The target is a STAS/SEC14 domain-containing protein from Thalassobacter, and the sequence used here may represent just one domain of it. Its binding site is a largely hydrophobic surface of helices and loops, with a few charged side chains.

Target sequence: MAIKYHEHATQPVFEIEVAGKITQADMDSVLPRLEAFLQRHGKVRMVEVIPTFEGFELSTIWEGIKFDVAHIRDIDRVAVVTDVGWIGGLTRALCRVSPLEIRVFDMADLEAARAWVEAP

The starting design is a helical minibinder of 91 residues: NDDDEEEKIIEKYVKALAFLARRNGGFARIAMRLVIAALSSDSEEDVLKLVKNSAKLLKEAFADDDEVKENIDVLEDTMIKLVRRLFKRRQ

Here is the predicted structure of the unmutated complex.
Amino acid sequence: MAIKYHEHATQPVFEIEVAGKITQADMDSVLPRLEAFLQRHGKVRMVEVIPTFEGFELSTIWEGIKFDVAHIRDIDRVAVVTDVGWIGGLTRALCRVSPLEIRVFDMADLEAARAWVEAP
Amino acid sequence: NDDDEEEKIIEKYVKALAFLARRNGGFARIAMRLVIAALSSDSEEDVLKLVKNSAKLLKEAFADDDEVKENIDVLEDTMIKLVRRLFKRRQ
């Protein structure tokens, strides 16, 4: 169960909270809304909040990759907010190669993550 | 030795990813998804298929950029080798 999501009020930021295992039903709920959000704004930023991680169905990873490739030029910033150590560590390693477009924050720093993605 | 070979593979992976991610952070995001797949899946074959299909999609998206495609090839090759090593350890 569940992806929670919302759109920020004044900036083109799509925020997702993911807890537990990501299923096909979760992707079917979220992807059309994210696609519509992209159509409205052209370029967007994202906050991905991962308080716990119980895995993904592999098909959902593929659908996410297809989405990311299709919109590879349309997502300007991604903040990953998590206390899950290996996800944070992986993201920090990747951020060394792309610090301007993806950053990792601890859960305690969620407001800083939101501020960063909203900044000009 | 085997640790030295793995370190060389990782160095090539990181260099290719750094090149790609400087052009577009989406490469780093997709790489993260592939690592998550490798760490979360019990099927080497399914993970390798995912890596290969992702590389194909990325090369199609950057069809007119030879330098990007060359680095996608390096990233794909190194990721395949690392996935094979990961699953061998699980046996």

Binder helix 2 makes much of the interface, with support from helices 1 and 3. All structures and binding effects described here are computed, and none has been measured. Each trial changes the best binder so far, called the parent sequence.

## Trial 1: Position 33

Changing arginine 33 to tryptophan is predicted to be tolerated, without benefit, so the parent sequence stands. In helix 2, arginine forms a salt bridge with target Asp68. Tryptophan hydrogen-bonds to that residue instead and reaches target Phe56 and Ile61, so added packing may offset the lost charge pairing.

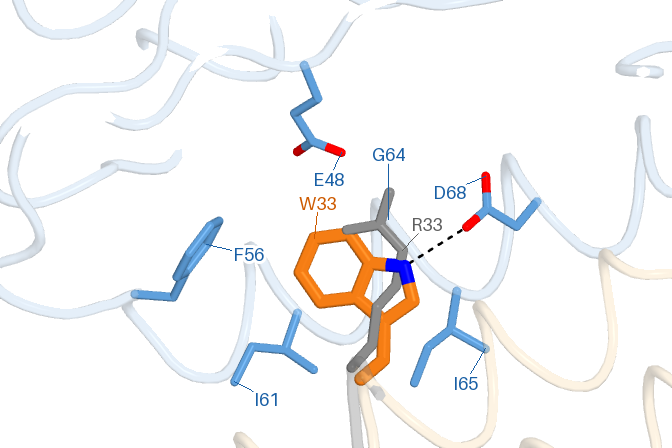
Arginine 33 (gray, as for all old side chains) to tryptophan (orange, new), with target residues in blue, including Phe56, Ile61 and Asp68. These views use one predicted model apiece and draw its polar contacts as dashes; the text follows the consensus of the predictions, so the two can differ.

## Trial 2: Position 24

Changing asparagine 24 to glutamate is predicted to strengthen binding. This loop residue stays against target Ile72 but trades a hydrogen bond to its backbone for a salt bridge with target Arg73. The complementary charge probably explains the gain, although binder Arg29 also shifts, meeting target Ile75 and losing its bridge to target Glu48. The change is kept.

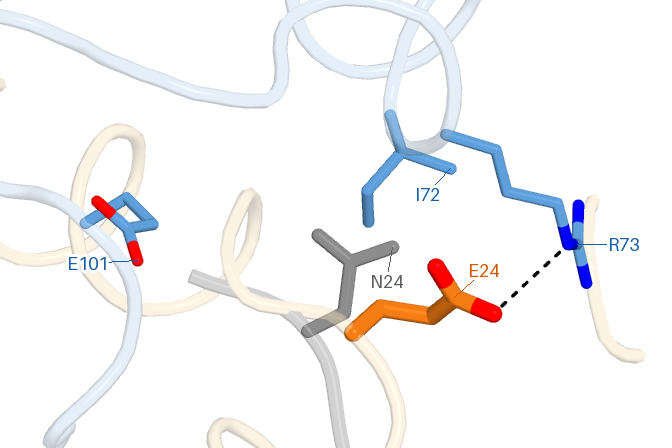
Asparagine 24 to glutamate, with target Ile72, Arg73 and Glu101.

## Trial 3: Positions 32, 35 and 63

Together, methionine 32 to glycine, valine 35 to isoleucine and alanine 63 to proline give a better predicted binder. In helix 2, Gly32 gives up most of methionine's contact with target Leu90, Thr91 and Leu94, while Ile35 still meets target Leu90. Loop position 63 has no lasting target contact before or after. These contacts do not explain the gain, and all three changes are carried forward.

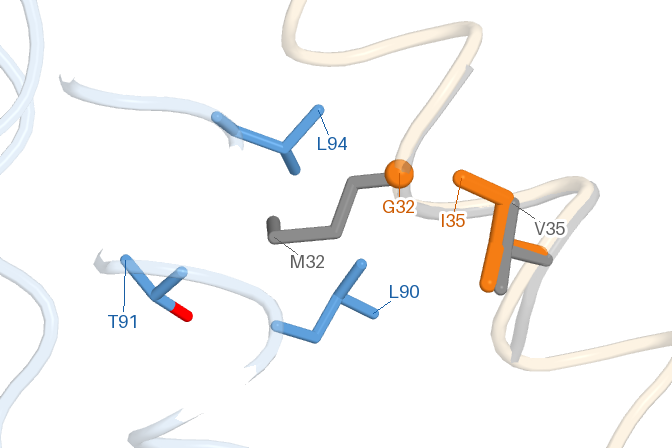
Methionine 32 to glycine and valine 35 to isoleucine, with target Leu90, Thr91 and Leu94.

## Trial 4: Positions 29, 39 and 40

With arginine 29 to leucine, leucine 39 to lysine and serine 40 to glutamate, the design is expected to be a weaker binder and is dropped. Leu29 touches target Leu100 but loses the salt bridge to target Asp68. Further along helix 2, Lys39 and Glu40 put charges against target Trp86. The lost bridge, or charge beside an aromatic surface, could be responsible.

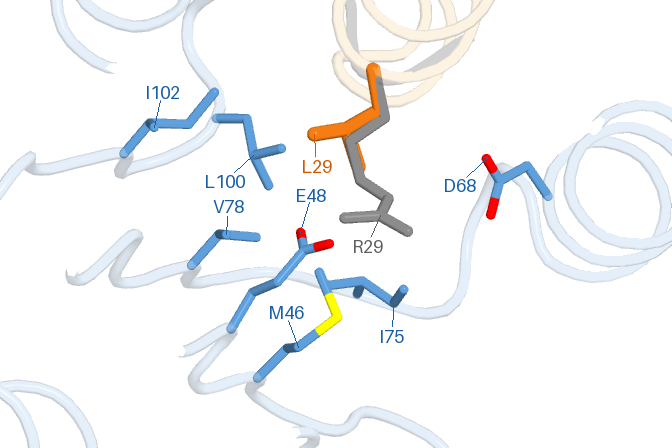
Arginine 29 to leucine, with target residues including Glu48, Asp68 and Leu100.

## Trial 5: Position 57

Changing leucine 57 to phenylalanine is predicted to weaken binding, so leucine stays. From helix 3, both side chains lie against target Trp62, Lys66 and Val69. The unchanged partners offer no explanation, though the rigid ring may fit less comfortably.

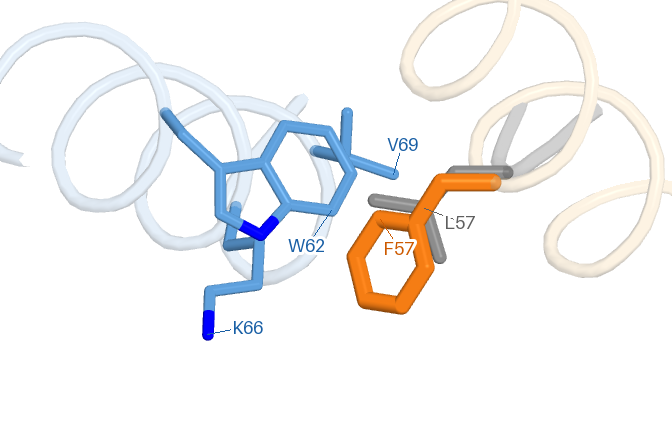
Leucine 57 to phenylalanine, with target Trp62, Lys66 and Val69.

## Trial 6: Positions 18, 25 and 27

Alanine 18 to histidine, glycine 25 to alanine and phenylalanine 27 to leucine make a poorer predicted binder. In helix 1, His18 loses most of alanine's contact with target Val97. In helix 2, Ala25 gains target Leu100 and Leu27 retains target Ile72. Binder Phe62 also leaves target Arg73. No single change can be blamed, and none is kept.

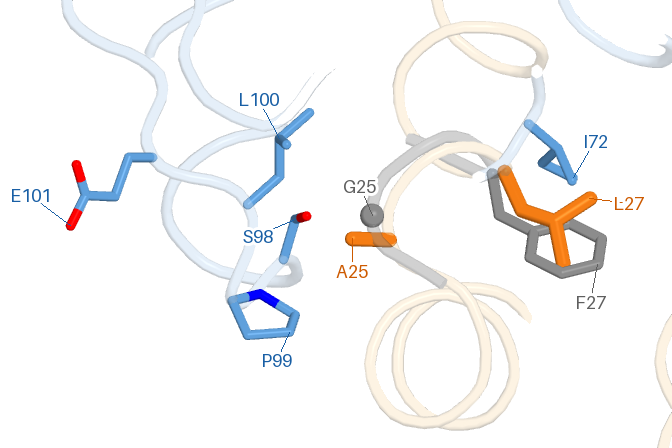
Glycine 25 to alanine and phenylalanine 27 to leucine, with target residues including Ile72, Ser98 and Leu100.

## Trial 7: Positions 29, 37 and 58

Combining arginine 29 to histidine, alanine 37 to asparagine and leucine 58 to isoleucine is predicted to be very damaging. Histidine, shorter and mostly neutral, replaces the salt bridge to target Asp68 with a hydrogen bond. Asn37 sets a polar group against target Ile61, and either effect could be costly. Binder Ile58 preserves the contact with target Val69. The parent sequence stands.

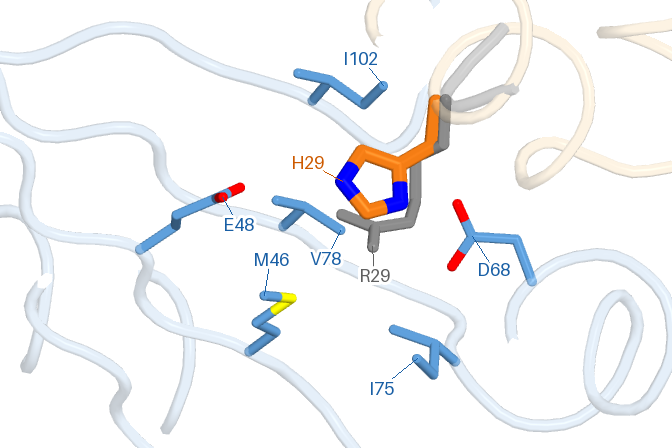
Arginine 29 to histidine, with target residues including Glu48, Asp68 and Ile75.

## Trial 8: Position 78

Changing threonine 78 to serine leaves predicted binding about the same and is not adopted. Neither side chain engages the target steadily from helix 4, which probably explains why losing a methyl group matters little.

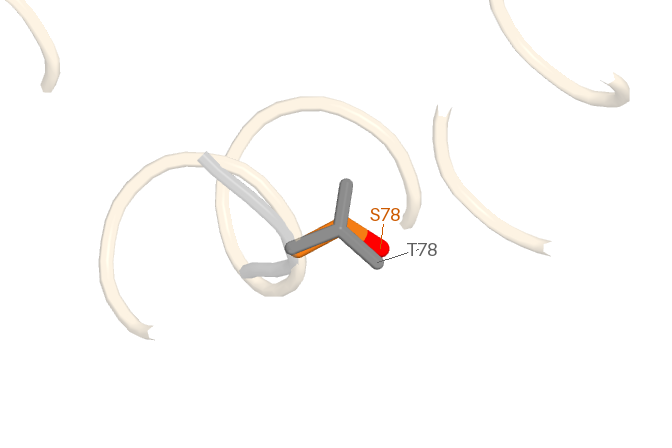
Threonine 78 to serine, with no target residue near enough to draw.

## Trial 9: Position 61

Alanine 61 to lysine is predicted to be tolerated, but brings no gain and is not kept. Alanine, in helix 3, only grazes target Val69. Lysine rests against target Val69 and Ile72 and hydrogen-bonds to the backbone of target Ala70. Repulsion from nearby target Arg73 may cancel these additions.

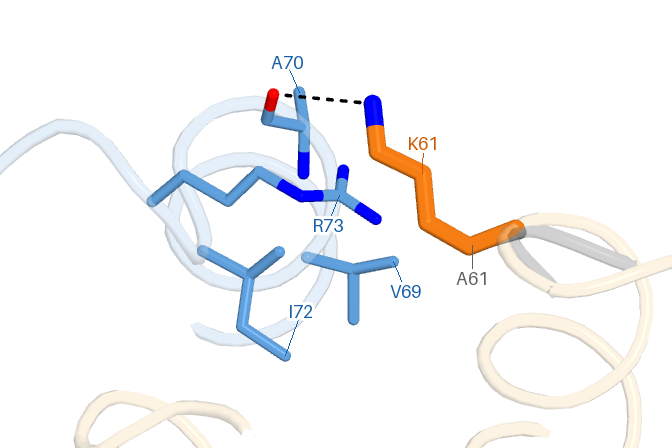
Alanine 61 to lysine, with target Val69, Ala70, Ile72 and Arg73.

## Trial 10: Positions 40 and 54

With serine 40 to glutamate and serine 54 to threonine, the design is expected to bind about as well as the parent sequence, which stays. Glu40 keeps target Phe53 and Phe56 and adds target Trp86, while Thr54 in helix 3 firms up contact with target Ile65. Binder Ile36 loses target Phe53, perhaps offsetting this. Glu40 now seems a less likely cause of the loss in trial 4.

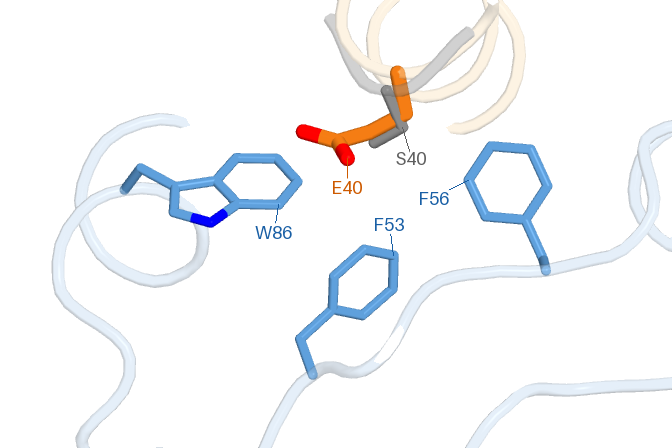
Serine 40 to glutamate, with target Phe53, Phe56 and Trp86.

## Trial 11: Positions 29 and 32

Pairing arginine 29 to leucine with glycine 32 to alanine gives a much poorer predicted binder, which is discarded. Leucine lies against target Asp68 but cannot balance its charge. Ala32, like glycine, only skims target Leu90 and Leu94. The lost salt bridge is the likelier cause, even though binder Arg33 gains one with target Glu48.

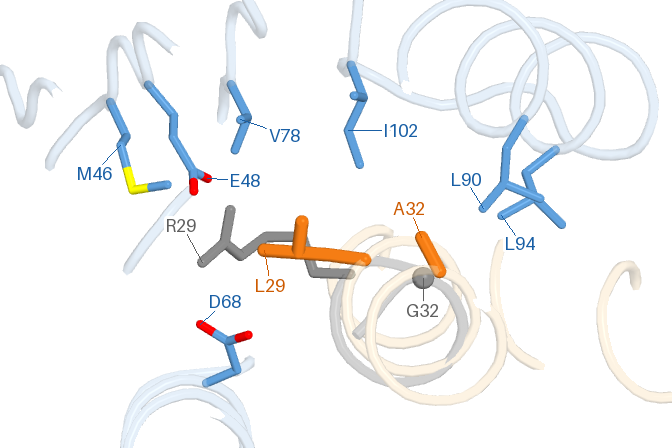
Arginine 29 to leucine and glycine 32 to alanine, with target residues including Asp68, Leu90 and Leu94.

## Trial 12: Positions 30, 32 and 46

Isoleucine 30 to valine, glycine 32 to aspartate and aspartate 46 to glutamate are together predicted to weaken binding greatly. The smaller Val30 loosens contact with target Asp68 and Val69. Asp32 hydrogen-bonds to target Thr91 but brings charge near target Leu90 and Leu94, where shedding water is probably costly. Binder Glu46 still meets target Leu58. None of the changes is kept.

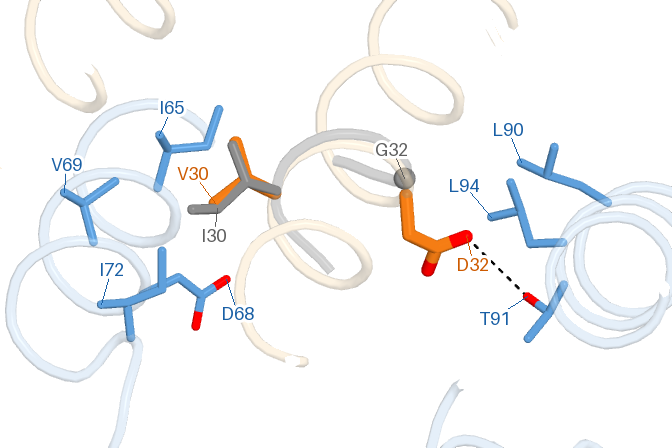
Isoleucine 30 to valine and glycine 32 to aspartate, with target residues including Asp68, Val69, Leu90 and Thr91.

## Trial 13: Position 46

Alone, aspartate 46 to glutamate is predicted to be neutral, and the parent sequence stands. Either acid reaches target Leu58 from helix 3. This points to position 30, position 32 or both as the source of the previous loss.

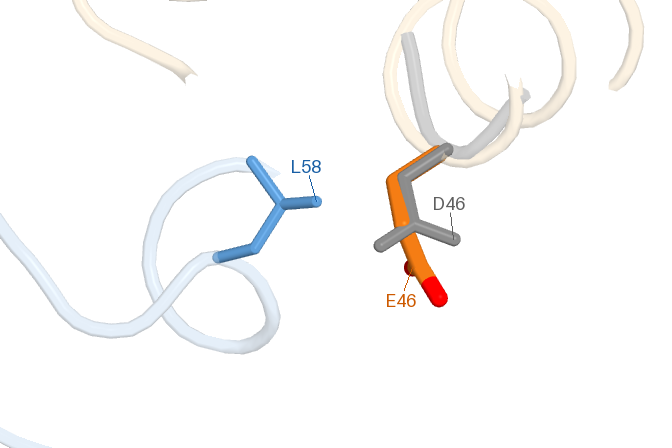
Aspartate 46 to glutamate, with target Leu58.

## Trial 14: Position 29

Changing arginine 29 to threonine is predicted to be very damaging, so arginine stays. The short, neutral side chain hardly reaches target Asp68 and Ile102, and the salt bridge disappears. This trial isolates position 29 and suggests that losing the bridge also contributes in trials 4, 7 and 11.

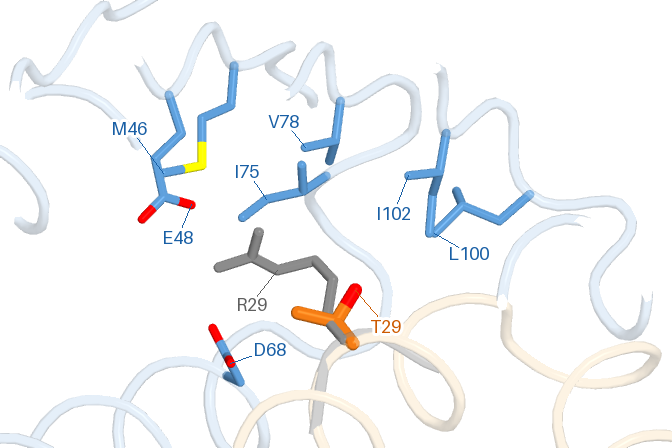
Arginine 29 to threonine, with target residues including Asp68 and Ile102.

## Trial 15: Positions 14, 17 and 30

After valine 14 to isoleucine, leucine 17 to methionine and isoleucine 30 to leucine, the design is expected to be a weaker binder and is set aside. Leu30 adds contact with target Ile65, but both helix 1 positions draw away from target Val97. That loosening may outweigh the addition.

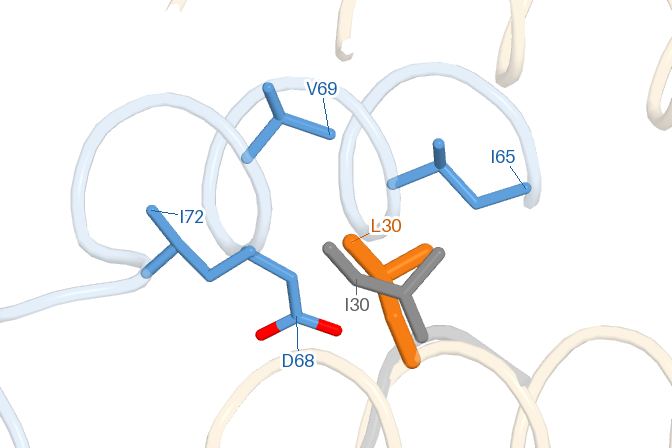
Isoleucine 30 to leucine, with target Ile65, Asp68, Val69 and Ile72.

## Trial 16: Positions 30 and 39

Combining isoleucine 30 to proline with leucine 39 to isoleucine is predicted to be advantageous. Pro30 keeps target Asp68 but loses target Val69, and Ile39 stays against target Trp86. Binder Arg29 now also lies against target Asp68, and binder Arg33 hydrogen-bonds to the backbone of target Gly64. Proline early in helix 2 may help seat these arginines, but neither change is tested alone. Both are kept.

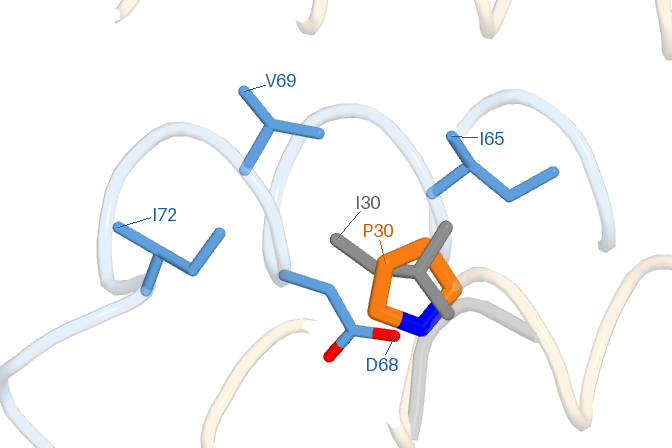
Isoleucine 30 to proline, with target Ile65, Asp68, Val69 and Ile72.

## Trial 17: Positions 18, 24 and 27

Alanine 18 to isoleucine, glutamate 24 to tryptophan and phenylalanine 27 to tyrosine yield a far poorer predicted binder and are dropped. Ile18 meets target Val97 more fully, but Trp24 loses the salt bridge to target Arg73, and positions 24 and 27 both retreat from target Ile72. Given trial 2, the missing charge pair probably contributes.

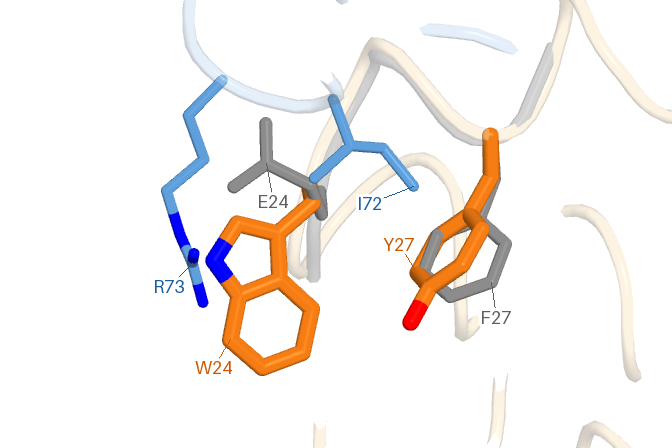
Glutamate 24 to tryptophan and phenylalanine 27 to tyrosine, with target Ile72 and Arg73.

## The resulting design

The best design comes from trial 16 and is expected to be a much stronger binder than the start. Its new residues are Glu24, Pro30, Gly32, Ile35, Ile39 and Pro63, and its interface is predicted with confidence.

Final sequence: NDDDEEEKIIEKYVKALAFLARREGGFARPAGRLIIAAISSDSEEDVLKLVKNSAKLLKEAFPDDDEVKENIDVLEDTMIKLVRRLFKRRQ

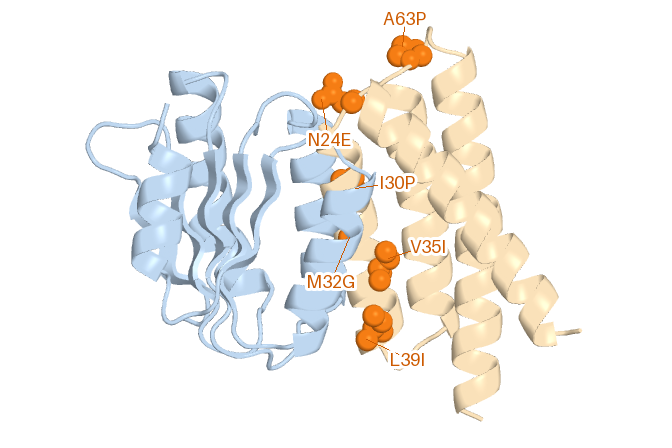
The final complex, with the target pale blue, the binder pale orange and side chains that differ from the start as orange spheres.

The predictions favor a hydrophobic interface with well-placed charge pairs. Single changes support a long, positive side chain at binder position 29, facing target Asp68, and an acid at 24, facing target Arg73. Binder Arg33 also pairs with target Asp68, although tryptophan is tolerated there.

The modelled packing relies on nonpolar binder residues: Ile35, Ile36 and Ile39 across target Phe53, Phe56, Trp86 and Leu90; Leu34, Leu50, Leu57 and Leu58 along the target helix from Ile61 to Val69; Phe27 and Phe62 at target Ile72; and Leu17 at target Val97. Binder Pro30 and Gly32 are favored, but only as parts of combinations.

The predictions argue against replacing binder Arg29 or putting phenylalanine at 57. Less directly, they discourage an acid at 32, losing the acid at 24, and loosening helix 1 from target Val97.